# Supplementary note: stepwise substitution of a nanobody against a bacterial cold shock domain protein

The target was a cold shock domain-containing protein from a Deltaproteobacteria bacterium, possibly one domain of a longer chain. Cold shock domains are small β-barrels best known for binding single-stranded nucleic acids.

Target sequence: MPAGPKSKGKIKKMVRDRGFGFIRGDDGKEVFFHRSGLNAGEYDVLNEGDIVEYIVQEGPRGARAEHVRHATAESATA

The binder was a nanobody, a single antibody domain that usually meets its target through three loops, CDR1, CDR2 and CDR3.

Starting design: QVQLQESGGGLVQPGGSLRLSCAASGTDDFEIFSGWYRQAPGKERELVASIIIDGDTNYAESVEGRFTISRDNVKNTLYLQMNSLKPEDTAMYYCRDLFSGSWGQGTQVTVSS

Here is the predicted structure of the unmutated complex.
Amino acid sequence: MPAGPKSKGKIKKMVRDRGFGFIRGDDGKEVFFHRSGLNAGEYDVLNEGDIVEYIVQEGPRGARAEHVRHATAESATA
Amino acid sequence: QVQLQESGGGLVQPGGSLRLSCAASGTDDFEIFSGWYRQAPGKERELVASIIIDGDTNYAESVEGRFTISRDNVKNTLYLQMNSLKPEDTAMYYCRDLFSGSWGQGTQVTVSS
């Protein structure tokens, strides 16, 4: 996983033609993400309902999710 | 720049209703992610409700079933319908454009007999 604390949540919504989405974190917070914060090809394999891991990055506009990746493939027992 | 103007606050009796409005200007992206926060005296600002681009909503446990967030994309306006108001709902209510991080000025809601 990337440096910094990882978070886990479920993809709530994706707007593929605009390249962004929203995650409902396990902490109950919704976090915005954009394809530019992911590795090449990773946005295209994500789907609504997927369990993901991500890093929350704080900025002047608030929190954004980066490095969004499937949790079920990497860290979950599913 | 993004400007958010709240209205609709006031004094209301317990059990009453209010409808807050937040008119947004200076942004084409208000529909992406927006919400209402509140701050009671001596407390930190907390999320009350949010709505994302497809219309899906999220509510704080303390208001679920009593408050309804909605949006009019033609008017670029966010609403919060507050029913069954309780004294603990007394707070300054803030509109937020969660895409840009911008805040409104706030509107006071006071629930008192």

Residues are numbered sequentially along each chain as shown. The structures and outcomes below are a prediction model's view of the interface, not laboratory results. The model could not settle where the starting design sits on the target, so none of its side chains could be assigned a reliable partner. In each round, substitutions were made in the best design so far, called the working design.

## 1. F33W, D56Q, N58S and F99Y

F33->W lay in CDR1, D56->Q and N58->S in CDR2, and F99->Y in CDR3. No trustworthy contacts were known for the old residues. Per the model, predicted binding after the four substitutions, relative to the starting design, moved upward, and the quadruple variant became the working design. W33 now lay against target F22 and F32, and Y99 against F32, with a backbone hydrogen bond from Y99 to R64. Q56 contacted and hydrogen-bonded K12, while S58 only grazed G28 and E30. Aromatic side chains plausibly suit the phenylalanines, but the four changes came together and none can be credited alone.

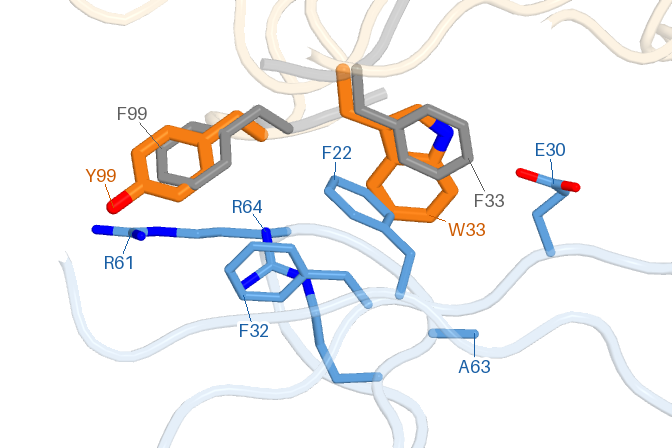
Close-up of F33W and F99Y with target residues F22, E30, F32, R61, A63 and R64; old side chains are gray, new ones orange and the target's blue. Dashes in these pictures mark polar contacts in a single prediction; the text counts only contacts that most of the models share.

## 2. Q56K, S58N, Y99I and S100W

This round combined Q56->K and S58->N in CDR2 with Y99->I and S100->W in CDR3. Q56 had held K12, S58 had brushed G28 and E30, Y99 had covered F32, and S100 had lightly met R61. Should the binder carry all four, its predicted affinity for the target would fall steeply; the working design stayed as it was. The model no longer placed the binder reliably. K56 would set positive charge against K12, and I99 would lose the aromatic ring near F32, but the shares of blame cannot be separated.

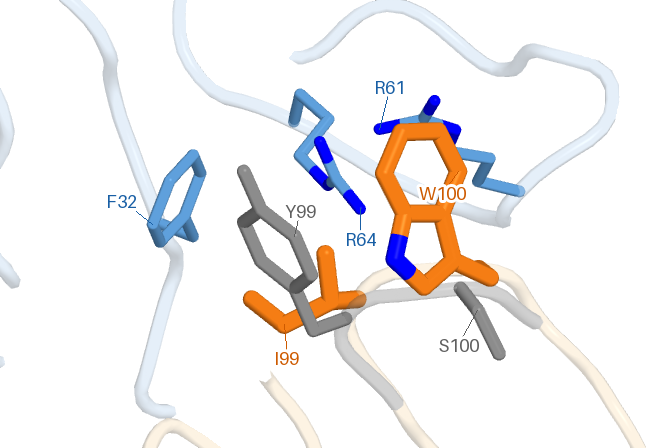
Close-up of Y99I and S100W, laid onto the earlier design's pose, with target residues F32, R61 and R64.

## 3. I32Y

I32->Y changed a CDR1 residue whose aliphatic side chain rested on target R18 and F20. Judged against the working design, I32Y conferred much diminished predicted binding and was not kept. The contacts of Y32 could not be assigned with confidence. The larger, more polar tyrosine may fit poorly where isoleucine had sat.

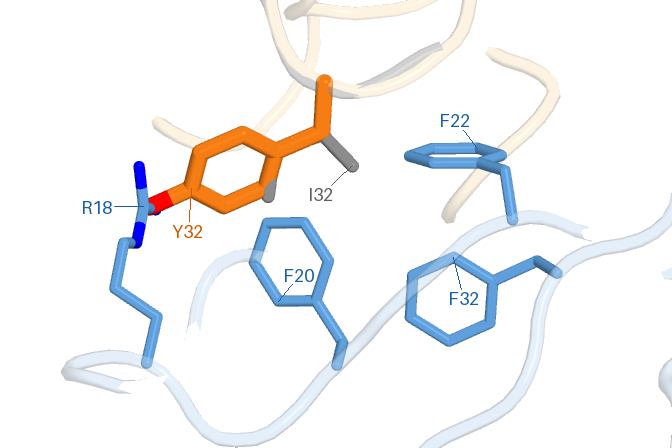
Close-up of I32Y, laid onto the earlier design's pose, with target residues R18, F20, F22 and F32.

## 4. D54N

D54->N altered a CDR2 residue that lay against target K13. When D54N was introduced into the working design, predicted binding declined sharply, and D54 was retained. No dependable placement emerged for N54. Asparagine is close to aspartate in size but carries no charge, so a lost attraction to the lysine is a likely contributor.

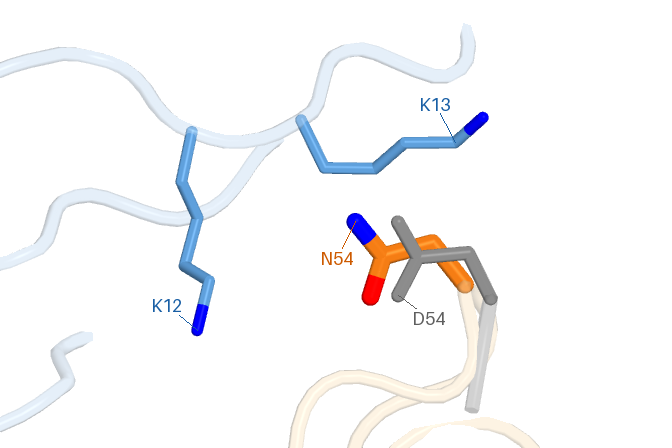
Close-up of D54N, laid onto the earlier design's pose, with target residues K12 and K13.

## 5. D54P, Q56K, Y99D and G101S

Here D54->P and Q56->K in CDR2 were joined by Y99->D and G101->S in CDR3. The old residues had met K13 (D54), K12 (Q56), F32 and R64 (Y99) and, faintly, R61 (G101). With the four applied, predicted binding was presumably reduced by a wide margin, and none was carried forward. The interface could not be placed reliably. The set removed a negative charge near K13, added a positive one near K12 and replaced the aromatic ring at F32; any of these could have hurt.

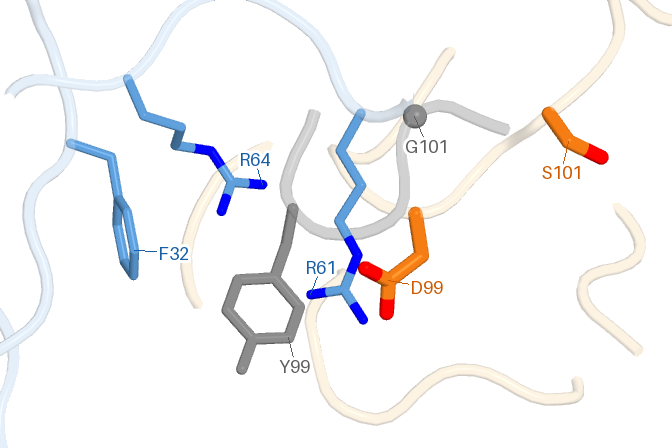
Close-up of Y99D and G101S, laid onto the earlier design's pose, with target residues F32, R61 and R64.

## 6. I53L

I53->L was a conservative change in CDR2, where I53 rested on target F20. If tested, I53L should come out far behind the working design by this prediction, and isoleucine stayed. The model gave L53 no reliable contacts. Both residues are greasy and similar in size, so the difference in side-chain branching may matter, though the contacts do not show why the drop was so large.

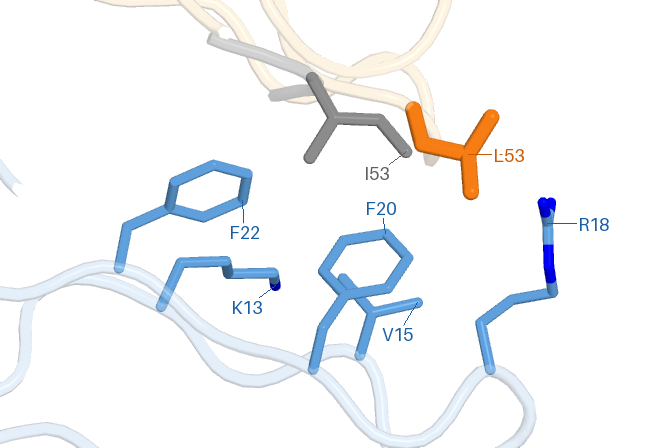
Close-up of I53L with target residues K13, V15, R18, F20 and F22.

## 7. D54S

D54->S returned to the CDR2 position facing K13, this time with a small, neutral side chain. Per the model, predicted binding after D54S, relative to the working design, moved strongly downward, and the substitution was dropped. S54 had no partner that could be trusted. Serine is polar but uncharged, and so probably a weaker match for lysine.

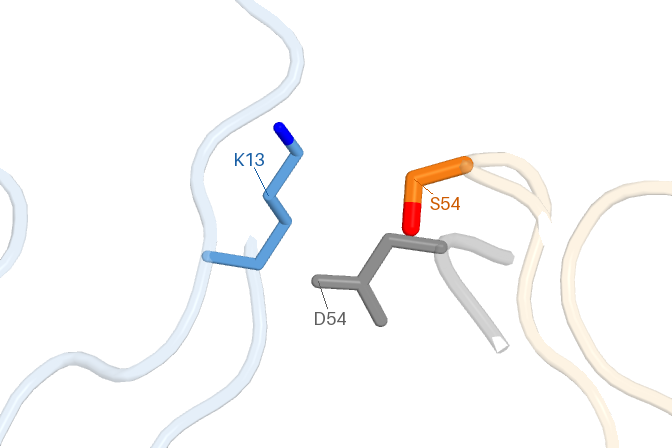
Close-up of D54S with target residue K13.

## 8. D54W

D54->W put a large aromatic residue at the same K13-facing position. Should the binder carry D54W, its predicted affinity for the target would fall heavily; the working design was unchanged. W54 could not be confidently positioned. Tryptophan lacks the acid's charge and is far bulkier, and either property could be at fault.

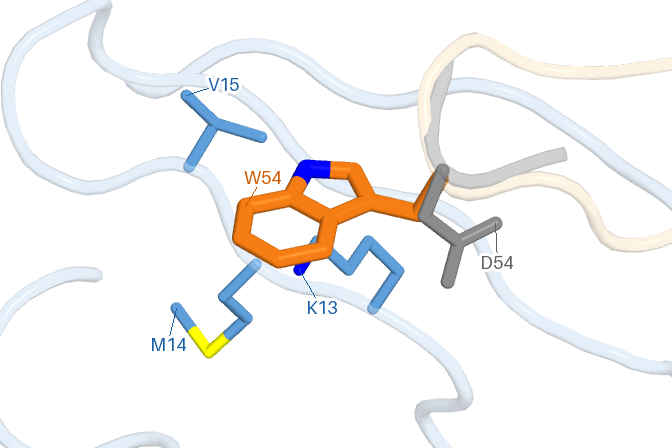
Close-up of D54W, laid onto the earlier design's pose, with target residues K13, M14 and V15.

## 9. S100G

S100->G removed a small side chain in CDR3 that made only slight contact with target R61. Judged against the working design, S100G conferred severely diminished predicted binding, and S100 was kept. No reliable contact was recovered for G100. So slight a contact hardly explains so large a loss; glycine's extra backbone flexibility may have loosened the loop.

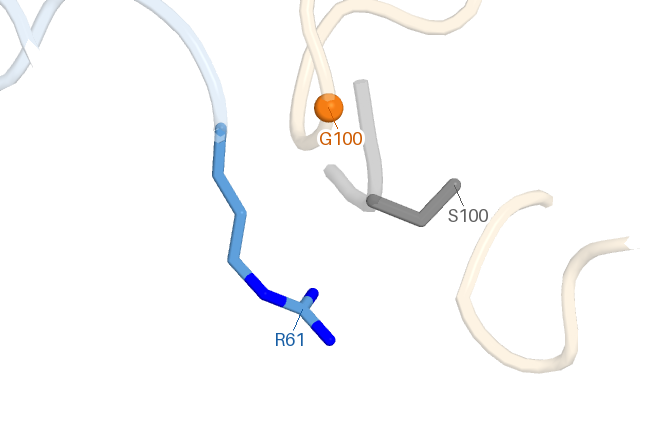
Close-up of S100G with target residue R61.

## 10. D54E

D54->E kept the negative charge opposite K13 but lengthened the side chain. When D54E was introduced into the working design, predicted binding declined greatly, and aspartate remained in place. The model was unsure where E54 would sit. Charge alone therefore seems insufficient here, and the longer acid may not fit as aspartate does.

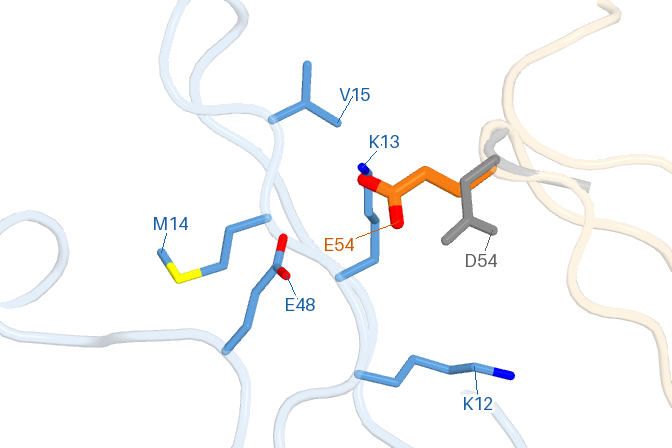
Close-up of D54E, laid onto the earlier design's pose, with target residues K12, K13, M14, V15 and E48.

## 11. I52V, I53V, D54G and Q56Y

Four CDR2 positions changed at once: I52->V, I53->V, D54->G and Q56->Y. I52 had rested on K12 and F22, I53 on F20, D54 on K13, and Q56 had bonded to K12. With all four applied, predicted binding was presumably much reduced, and the set was discarded. None of the new residues had a dependable contact. The valines are smaller than the isoleucines and glycine has no acid for K13, but the combination hides which change mattered.

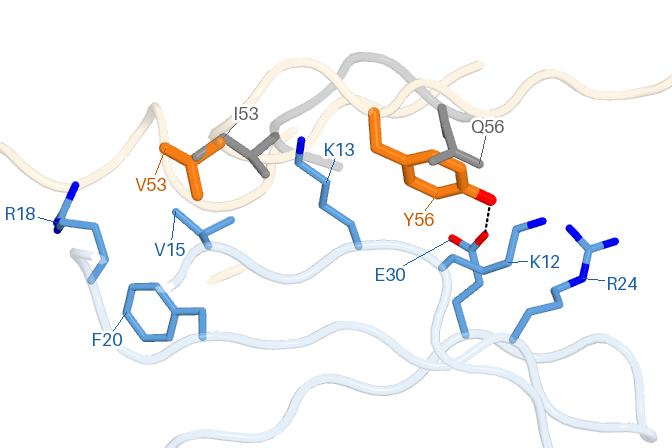
Close-up of I53V and Q56Y with target residues K12, K13, V15, R18, F20, R24 and E30.

## 12. I32W

I32->W tried a still larger aromatic at the CDR1 position resting on R18 and F20. If tested, I32W should come out behind the working design by this prediction, a plain loss rather than a drastic one, and I32 was kept. W32 had no settled position in the model. Its bulk is the likeliest difficulty, as the space may suit a compact aliphatic side chain.

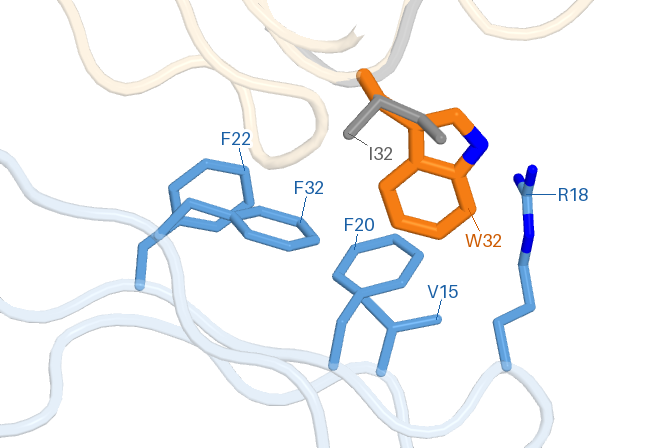
Close-up of I32W, laid onto the earlier design's pose, with target residues V15, R18, F20, F22 and F32.

## 13. T57S

T57->S trimmed a CDR2 residue that had no steady contact with the target. Per the model, predicted binding after T57S, relative to the working design, moved upward, and S57 was carried forward. The new serine came only marginally near K12. That does not account for the gain, whose cause remains open.

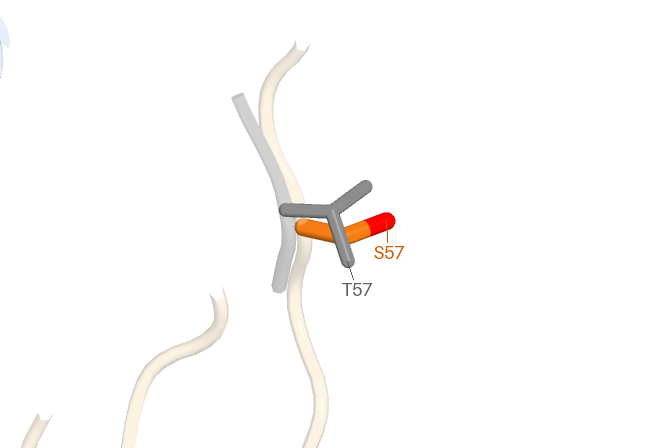
Close-up of T57S, with no target residue close enough to be drawn.

## 14. I53Y

I53->Y placed a bulky aromatic in CDR2 where isoleucine covered F20. Should the binder carry I53Y, its predicted affinity for the target would fall markedly; the design with S57 stood. Y53 could not be placed with confidence. An aromatic partner for F20 is reasonable in principle, but tyrosine's size and polar hydroxyl may not be tolerated here.

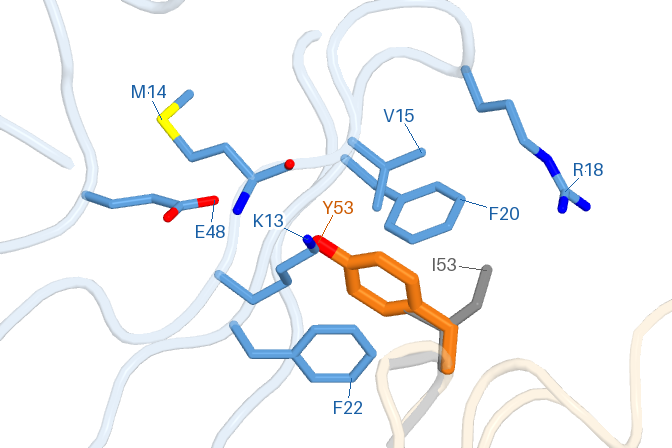
Close-up of I53Y, laid onto the earlier design's pose, with target residues K13, M14, V15, R18, F20, F22 and E48.

## 15. Y99W

Y99->W exchanged one aromatic for a larger one in CDR3, where Y99 lay against F32 and its backbone hydrogen-bonded R64. Judged against the working design, Y99W conferred far weaker predicted binding, and tyrosine was retained. The contacts of W99 were left unresolved. Aromatic character alone was evidently not enough in the model, and the added bulk may have crowded the site.

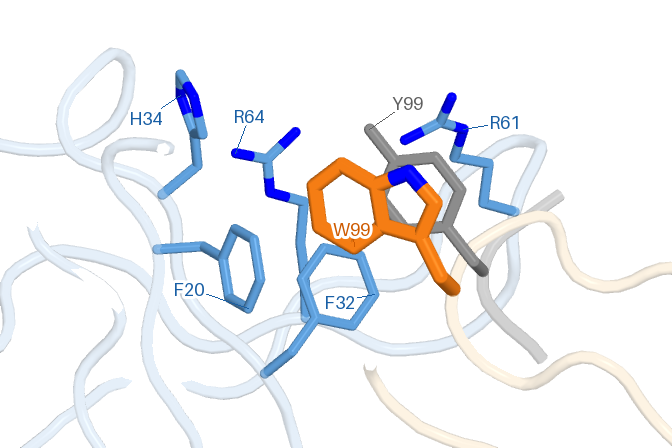
Close-up of Y99W with target residues F20, F32, H34, R61 and R64.

## 16. L98R

L98->R introduced a long, positively charged side chain in CDR3. L98 had contributed a backbone hydrogen bond to R64. When L98R was introduced into the working design, predicted binding improved, and R98 was adopted. The backbone bond remained, and R98 gained a salt bridge with target E30. W33 and S50 also formed hydrogen bonds to E30, with W33 resting against it. Opposite charges offer a simple explanation for the gain.

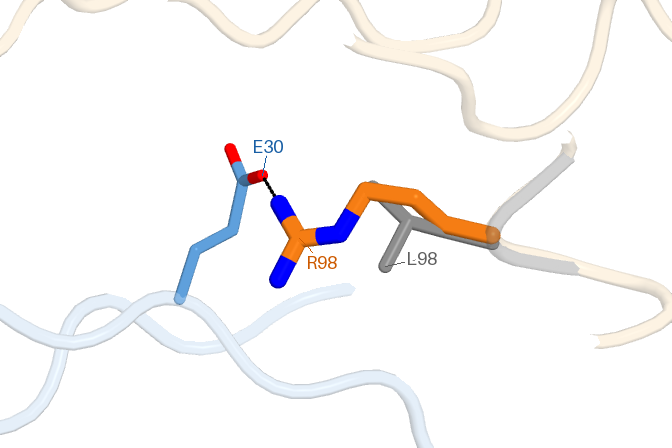
Close-up of L98R with target residue E30.

## Final design

The best design overall was the one from the last round, carrying F33W, D56Q, T57S, N58S, L98R and F99Y. Its binding was predicted to be far better than the starting design's, with a confidently modelled interface.

Final design: QVQLQESGGGLVQPGGSLRLSCAASGTDDFEIWSGWYRQAPGKERELVASIIIDGQSSYAESVEGRFTISRDNVKNTLYLQMNSLKPEDTAMYYCRDRYSGSWGQGTQVTVSS

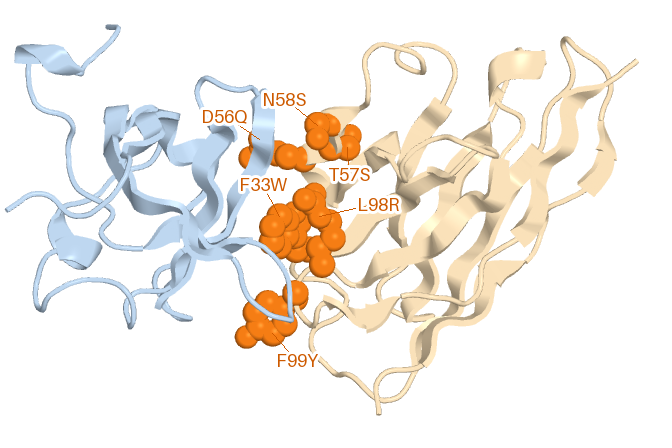
The whole final complex, with the target pale blue, the binder pale orange and the side chains that differ from the start shown as orange spheres.

## What this target wants from a binder

The predictions favor a binder that covers the target's exposed phenylalanines and answers the charges around them. At F20, they favor isoleucine at 32 and 53: tyrosine and tryptophan lost at 32, as did leucine and tyrosine at 53. I52 covers K12, K13 and F22, but was varied only within a group.

F32 is met by W33 and Y99. Tryptophan in place of Y99 lost on its own, so a larger ring is best avoided there. The value of W33 is less certain, since it arrived with three other changes.

K13 calls for a short acid. At 54, asparagine, serine, tryptophan and even glutamate each lost alone, so both charge and length appear to matter. E30 favors a positive partner, the clearest single lesson, since R98 was tested alone. Near K12, neutral glutamine at 56 is a sensible choice, although lysine and tyrosine failed there only in company.

D29 and E31 form modelled salt bridges with R18, and the side chain of R96 hydrogen-bonds the backbone of R61; none of the three was varied. S100 is best left alone, and serine at 57 is favored, though the contacts explain neither result well.